# A minibinder for ribosomal protein bL25

The target was large ribosomal subunit protein bL25 from the Parcubacteria group, possibly just one domain of it.

Target sequence: MVELTAKIREKIGGGIKTLRRQGILPAVLYGQGKNLPIQVSHQDFTKVLKDAGESTLVKLLVEGADGQTEEKNVLIHDVKKEPINDKVIHADFYEVSMSEKITATVPLVFVGESVAVKALGGTLMKSISEVEIKALAKDLMRGIEVNVGVLATFDDRISIKDLMVPAGVEILAEPDEVIALILPPRKEEVVAPVGEEVAEAKATEGAQEEGESEKEEKE

Starting binder: HIIIIIIKILKKLIEILKKEIKRLRREIIRNPENKEELEKKIKELFKIKRKLQKMYIEAVLIYQKMLQN

Backbone model:
Amino acid sequence: MVELTAKIREKIGGGIKTLRRQGILPAVLYGQGKNLPIQVSHQDFTKVLKDAGESTLVKLLVEGADGQTEEKNVLIHDVKKEPINDKVIHADFYEVSMSEKITATVPLVFVGESVAVKALGGTLMKSISEVEIKALAKDLMRGIEVNVGVLATFDDRISIKDLMVPAGVEILAEPDEVIALILPPRKEEVVAPVGEEVAEAKATEGAQEEGESEKEEKE
Amino acid sequence: HIIIIIIKILKKLIEILKKEIKRLRREIIRNPENKEELEKKIKELFKIKRKLQKMYIEAVLIYQKMLQN
């Protein structure tokens, strides 16, 4: 679990620009019916954001004015960046209770290899690359594996209902939504006049003159 | 050609709806007193997104069949 140290911020208004110049990022911690102004090191926040993103729990160590430190489990909720240099200027944190369900976006990790792709020349189409889930913080996952090996024909599809998730995780999508399928290969096998041409085919769009048509290389 | 443009537009619309749903969920955290209204809007956007997803898949399949003929 990634950690980030924060201090309770007394200054709310006119001193904020000074804080940013000192390398301090103002932020707000939401949760439990309250909003707590805090501040964090800009450098430390940037490292944590790179590692955890907005969907992984962060252990926020909040240092009070009395020197006492409280640990809070948070999500980085909203990051505001300056438009010109993409420098982070403000962030929100959301405190999560280990006893309440939260919504997070989890990527789909496609594993395996489809016979329809390998043997039949099809192309894997990923209609959905991530899903939202609702789960307790302890049940959050970094990704959901989708085995494309079950796609054997161009009529086979993987749907939300086919995902295997642990008990306690609710996927916030319709069970019949299609995640992936295999597209048939292009029927017209236009091998560009391969002696000199191009394209997928596109040889057919290109005249035999070189450089006339723009060709897109897709791998 | 035109079907390819339609496919790209549908994909972009789906991404816009996904971002808006995410934004509304974050807004619920900030303004819990509006939770009921925002959840209703999320439900409506989710229905639209699902319809667009179906249309996107159908458009891709139509395009592939056109190439076969």

All structures here were predicted, and every verdict on binding was computed from their interfaces rather than measured.

## Positions along the two binder helices

The first candidate carried Arg25Ala + Arg50Gln + Leu67Arg + Gln68Trp, the first in helix 1 and the rest in helix 2. The starting binder had no reliable placement on the target, so the old residues had no known partners. The candidate underperformed in silico. It too lacked a dependable pose, leaving no contacts to explain the loss.

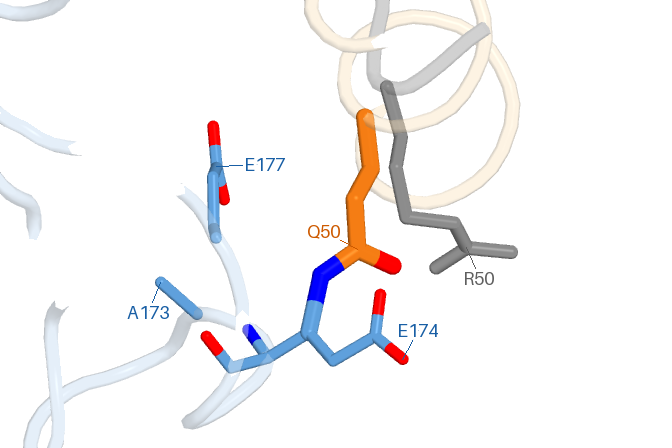
Arg50Gln near the target's Ala173, Glu174 and Glu177, with the old side chain in gray, the new one in orange and target residues in blue. In every panel, a dashed line is a polar contact in that particular model; the discussion ignores those that don't recur across predictions.

Gln68Met swapped an amide with no assigned contacts for a flexible hydrophobic side chain at the end of helix 2. The prediction was essentially unchanged. The binder still did not settle on a site, and the start remained the running best.

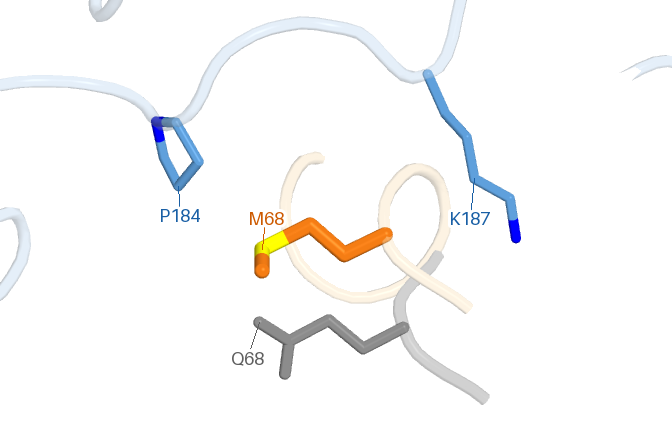
Gln68Met beside the target's Pro184 and Lys187.

Arg25Lys kept the positive charge at a helix 1 position whose partners were likewise undefined. This candidate came out about level with the start and was set aside. With both poses uncertain, the tie said little about which side chain suited the position.

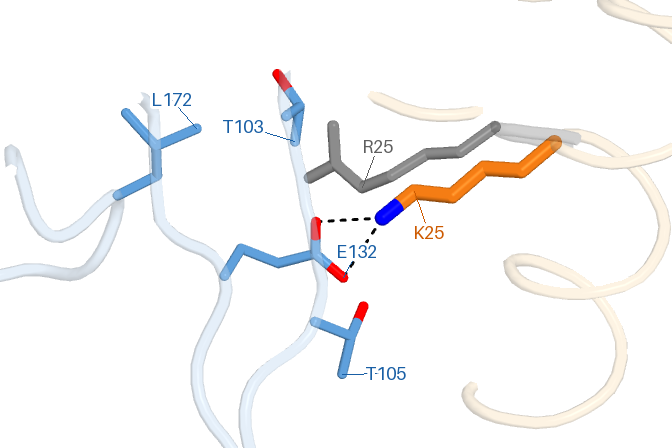
Arg25Lys with the target's Thr103, Thr105, Glu132 and Leu172.

Ile21Arg + Arg26Asp + Leu61Ile + Leu67Trp altered both helices, again at residues without established contacts. The predicted effect was negative. No trustworthy pose emerged, and the loss could not be traced to any one substitution.

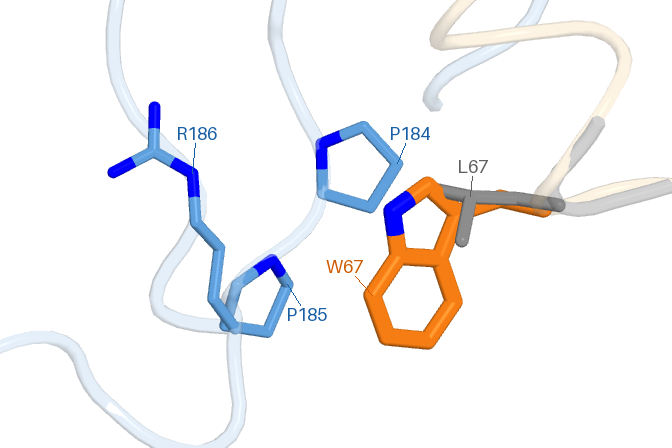
Leu67Trp near the target's Pro184, Pro185 and Arg186, with the old binder laid onto the new pose.

## The middle of helix 2

Phe46Lys replaced an aromatic residue in helix 2, which had no defined partner, with a long, positively charged one. The result was a large predicted gain, and this candidate became the running best. The binder now had a confident pose, in which Lys46 formed a salt bridge with the target's Glu132 and a hydrogen bond to the backbone of Leu172. A lysine amine can serve both a carboxylate and a backbone carbonyl, whereas a phenyl ring offers neither a good partner. That match probably helped fix the binder in place.

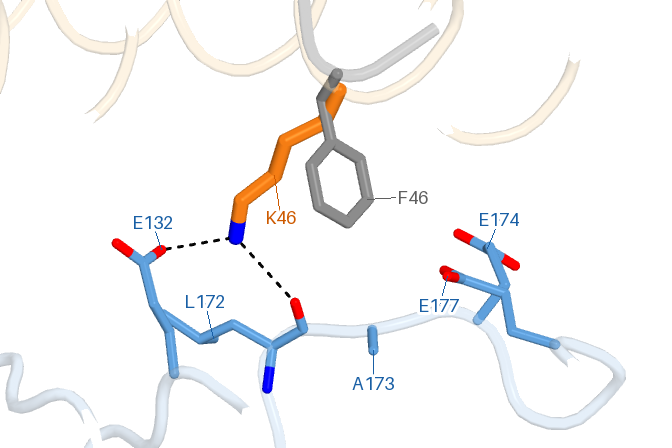
Phe46Lys among the target's Glu132, Leu172, Ala173, Glu174 and Glu177.

Ile57Val shortened a helix 2 side chain that had rested against the target's Ser127 and Val178. By the model, this candidate was less likely to bind. Val57 still met Val178 but no longer reached Ser127, and the pose moved. The position seemed to need at least the reach of isoleucine, so Ile57 stayed.

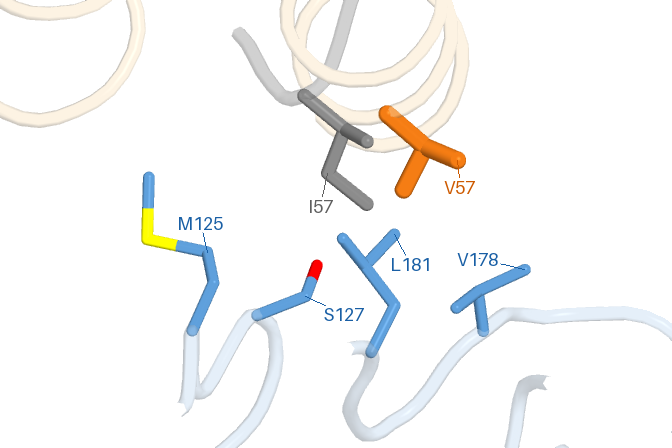
Ile57Val with the target's Met125, Ser127, Val178 and Leu181.

## Around the target's His77 and Glu132

Next came Arg26Gln + Lys54Ala + Val60Leu + Tyr63His. In helix 1, Arg26 had lain against the target's His77 and Asp78, forming a salt bridge with the latter. In helix 2, Lys54 had paired with the target's Asp176, Val60 had sat on Met125 and Leu183, and Tyr63 had grazed Arg186. The candidate came out behind in the prediction.

In the shifted pose, Gln26 touched and hydrogen-bonded to Asp78 but left His77, Leu60 kept only Met125, and Ala54 and His63 had no lasting contacts. The binder's Gln64 gained packing and a backbone hydrogen bond at the target's Pro184. The scattered losses may have outweighed that addition, though no single substitution could be blamed.

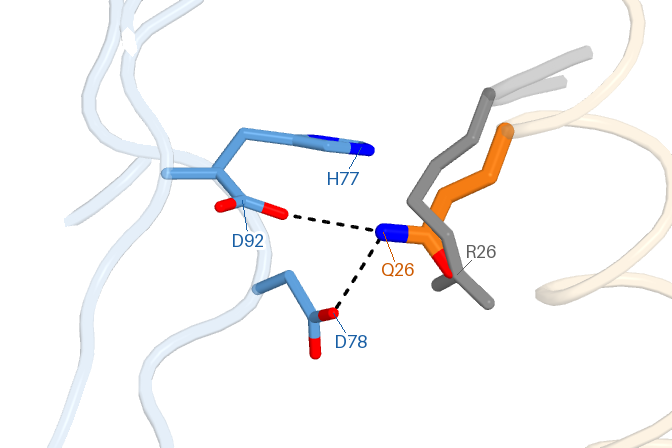
Arg26Gln beside the target's His77, Asp78 and Asp92.

Arg25Asn + Ile29Tyr + Arg50Leu + Ile57Phe changed two positions on each helix. Arg25 had formed a salt bridge with the target's Glu132, and Ile29 had nestled among Tyr30, His77 and Tyr94. Arg50 had lain along Glu174 and Glu177, and Ile57 against Ser127 and Val178. The predicted effect was about neutral, so the running best was unchanged.

The interface nevertheless rearranged. Asn25 rested on the target's Thr103, while Tyr29 left the target's Tyr30, reached Ile102 and hydrogen-bonded to Thr103 and the Lys101 backbone. Leu50 added contact with Asp176, and Phe57 spread onto Met125 and Leu181. The binder's Lys18 and Lys22 found new salt bridges, but those of Arg25, Arg26, Lys46 and Lys54 disappeared. Gains and losses apparently cancelled, a reminder that broader packing need not improve a prediction.

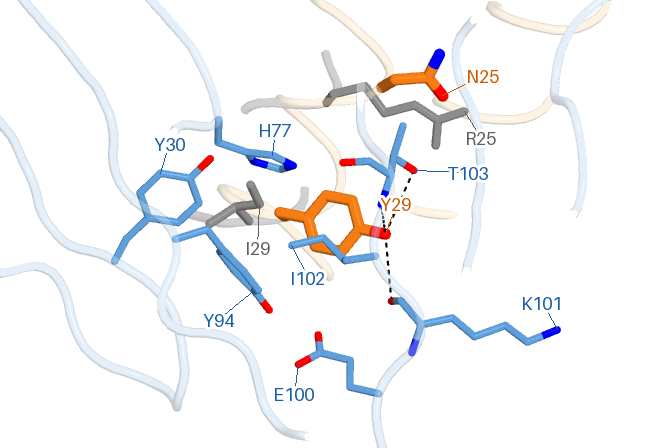
Ile29Tyr + Arg25Asn with the target's Tyr30, His77, Tyr94, Lys101, Ile102 and Thr103.

Arg25His changed only the helix 1 arginine that paired with the target's Glu132. It produced a predicted loss, and Arg25 was retained. His25 touched and hydrogen-bonded to Glu132, but the salt bridge was gone, the pose shifted, and the binder's Lys46 lost its bond to the target's Leu172 backbone. Histidine is shorter and mostly uncharged, so it probably held this acidic site less well.

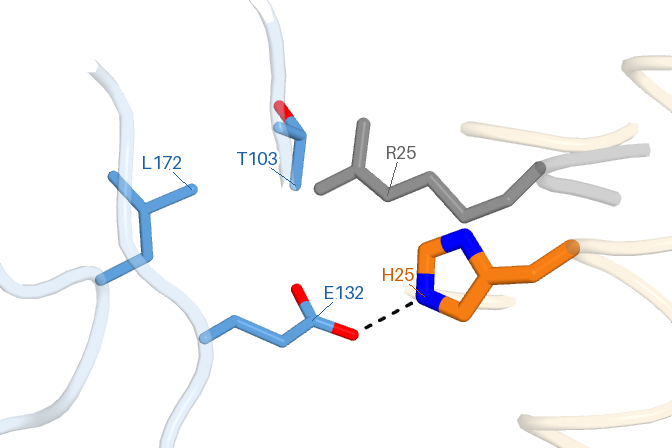
Arg25His near the target's Thr103, Glu132 and Leu172.

## The target surface from Met125 to Arg186

In Ile2Leu + Ile42Val + Gln53Arg + Tyr56Asn, the first two substitutions fell on residues without steady target contacts. Further along helix 2, Gln53 had hydrogen-bonded to the side chain and backbone of the target's Ser127, and Tyr56 had covered Met125. This candidate underperformed by a wide margin in silico. The confident pose vanished, so no new contacts could be read. Removing the ring beside Met125 or disturbing the binder's own packing might have contributed, but neither was tested alone.

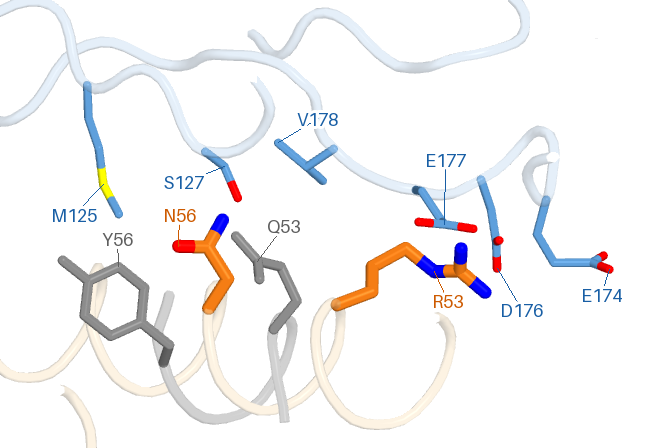
Gln53Arg + Tyr56Asn near the target's Met125, Ser127, Glu177 and Val178, with the variant laid onto the earlier design's pose.

Gln64Tyr placed an aromatic ring late in helix 2, where glutamine had only brushed the target's Leu183, Pro184 and Arg186. The candidate came out ahead in the prediction and took over as the running best. Tyr64 packed against all of these residues, and a broad ring plausibly covered the leucine and proline better than a small amide. As the pose adjusted, the binder's Gln68 also settled on Pro184, and its Lys11 paired with the target's Glu200.

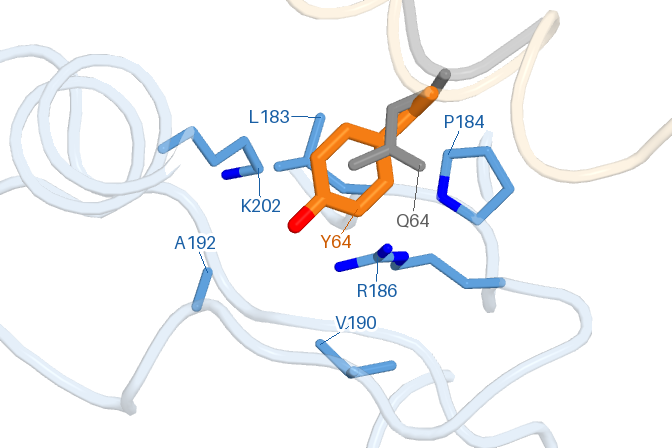
Gln64Tyr with the target's Leu183, Pro184 and Arg186, the old binder laid onto the new pose.

## The charged contacts and their surroundings

Lys22Arg + Arg26Thr + Gln53Arg + Leu61Glu followed. In helix 1, Lys22 had formed a salt bridge with the target's Glu130, and Arg26 with Asp78. In helix 2, Gln53 had hydrogen-bonded to Ser127, and Leu61 had leaned on Leu181. The predicted effect was positive, and all four were carried forward.

Arg22 preserved the pairing with Glu130. Thr26 gave up the salt bridge but fitted against His77 and Asp78, hydrogen-bonding to His77. Arg53 kept the bond to the Ser127 backbone, packed on Ser127 and Ile128, and paired with Glu177, while Glu61 bridged to the target's Arg157. The pose shifted, and the binder's Lys11 lost Glu200. Better charge matching along helix 2 was a plausible reason for the gain, though the credit belonged to the set. Gln53Arg had also been in the candidate that lost its pose, which showed how little a combined result says about one member.

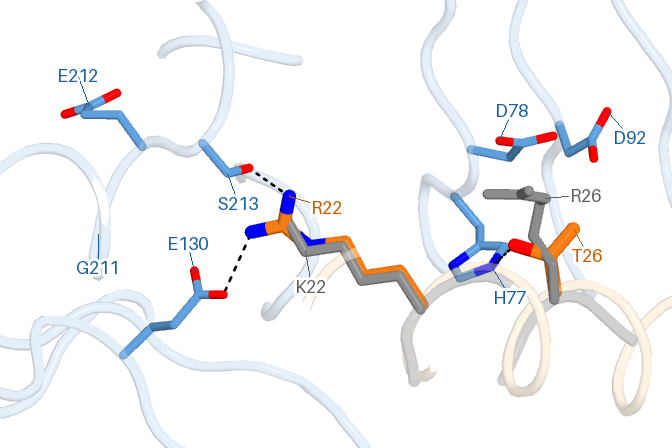
Arg26Thr + Lys22Arg with the target's His77, Asp78, Asp92 and Glu130.

Thr26Ile + Ile29Phe + Arg30Leu + Glu61Ala put nonpolar side chains at four contacting positions. Thr26 had hydrogen-bonded to the target's His77, Ile29 had packed among Tyr30, His77 and Tyr94, and Glu61 had paired with Arg157. Arg30 had hydrogen-bonded to Tyr30 and bridged to Asp78 and Asp92, despite the like charge of the target's Lys80 nearby. A large predicted loss followed, and the candidate was dropped.

In the altered pose, Ile26 had no steady contact, Phe29 kept only Tyr94, Leu30 merely packed on Tyr30, and Ala61 skimmed Leu183. The likely cause was the combined removal of hydrogen bonds and salt bridges, with no better packing in return.

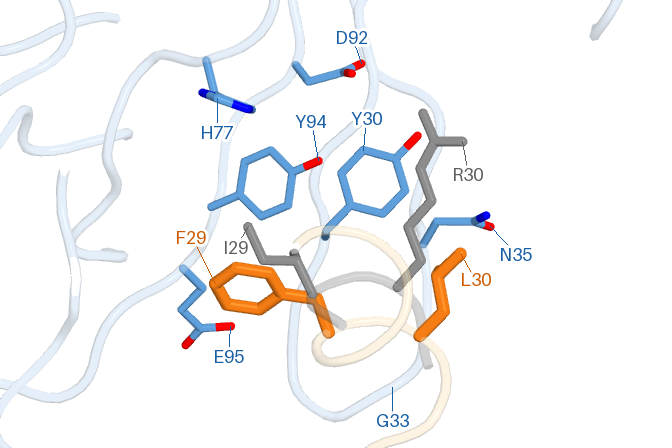
Ile29Phe + Arg30Leu around the target's Tyr30, His77, Asp92 and Tyr94.

His1Ser + Lys8Tyr + Leu52Ala + Tyr56His changed the N-terminus, one site in helix 1 and two in helix 2. Of the old residues, only Tyr56 had a steady partner, the target's Met125. This candidate outperformed the running best in silico and replaced it. The pose moved, yet Ser1, Tyr8 and Ala52 made no stable contacts, and His56 touched Met125 only lightly. The contacts did not explain the gain, although it suggested that close packing by Tyr56 was dispensable.

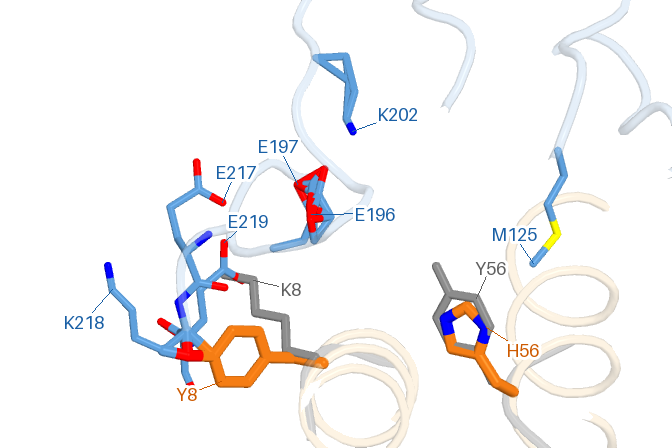
Lys8Tyr + Tyr56His with the target's Met125, Glu196, Glu197 and Lys202.

In Tyr8Phe + Lys12Gln + Arg25Ala + Arg50Lys, the first two helix 1 residues had no regular partners. Arg25 had paired with the target's Glu132, and Arg50 in helix 2 had lain along Glu174 and Glu177. The model judged this candidate less likely to bind.

Phe8, Gln12 and Ala25 made no steady contacts, while Lys50 kept the old packing and added a salt bridge with Asp176. The pose shifted, and the binder's Lys46 again lost its bond to the target's Leu172 backbone. The resemblance to Arg25His pointed to the missing arginine, although this candidate did not isolate it.

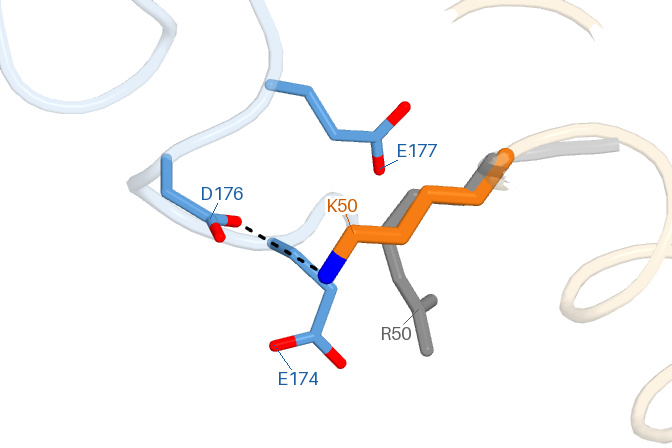
Arg50Lys beside the target's Glu174, Asp176 and Glu177.

## The interface as a whole

The best design overall was the candidate that added His1Ser + Lys8Tyr + Leu52Ala + Tyr56His. It also inherited Phe46Lys, Gln64Tyr and Lys22Arg + Arg26Thr + Gln53Arg + Leu61Glu. It came out far ahead of the start in the prediction, with a confidently modelled interface.

Final binder: SIIIIIIYILKKLIEILKKEIRRLRTEIIRNPENKEELEKKIKELKKIKRKARKMHIEAVEIYYKMLQN

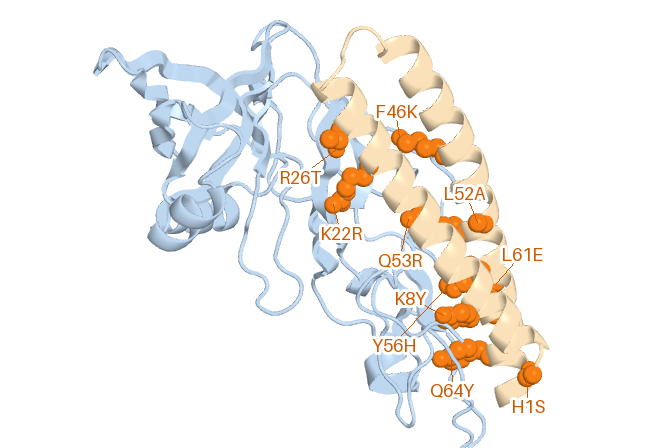
The final complex, with the target in pale blue, the binder in pale orange and side chains that differ from the start as orange spheres.

The predictions favored, most clearly, long positive side chains around the target's Glu132. The binder's Lys46 paired with it while bonding to the Leu172 backbone, and Arg25 bridged to it too. They also favored hydrophobic reach along helix 2, with Ile57 on the target's Ser127 and Val178, and aromatic Tyr64 on Leu183 and Pro184. Single substitutions supported each of these four positions.

Evidence for the rest came from combinations or from the final pose. On helix 1, the favored arrangement had Arg22 at the target's Glu130, a small polar Thr26 at His77, aliphatic Ile29 among Tyr30, His77 and Tyr94, and Arg30 at Asp78 and Asp92. On helix 2, it had Arg50 along Glu174 and Glu177, Arg53 at the Ser127 backbone, Val60 on Met125 and Leu183, and acidic Glu61 facing Arg157. The binder's Leu67 and Gln68 extended the contact over the target's Pro184 to Lys187.

The predictions argued against phenylalanine at binder position 46, shortening Ile57, giving up the charge of Arg25 without compensating contacts, and making the polar residues at 26, 30 and 61 nonpolar together.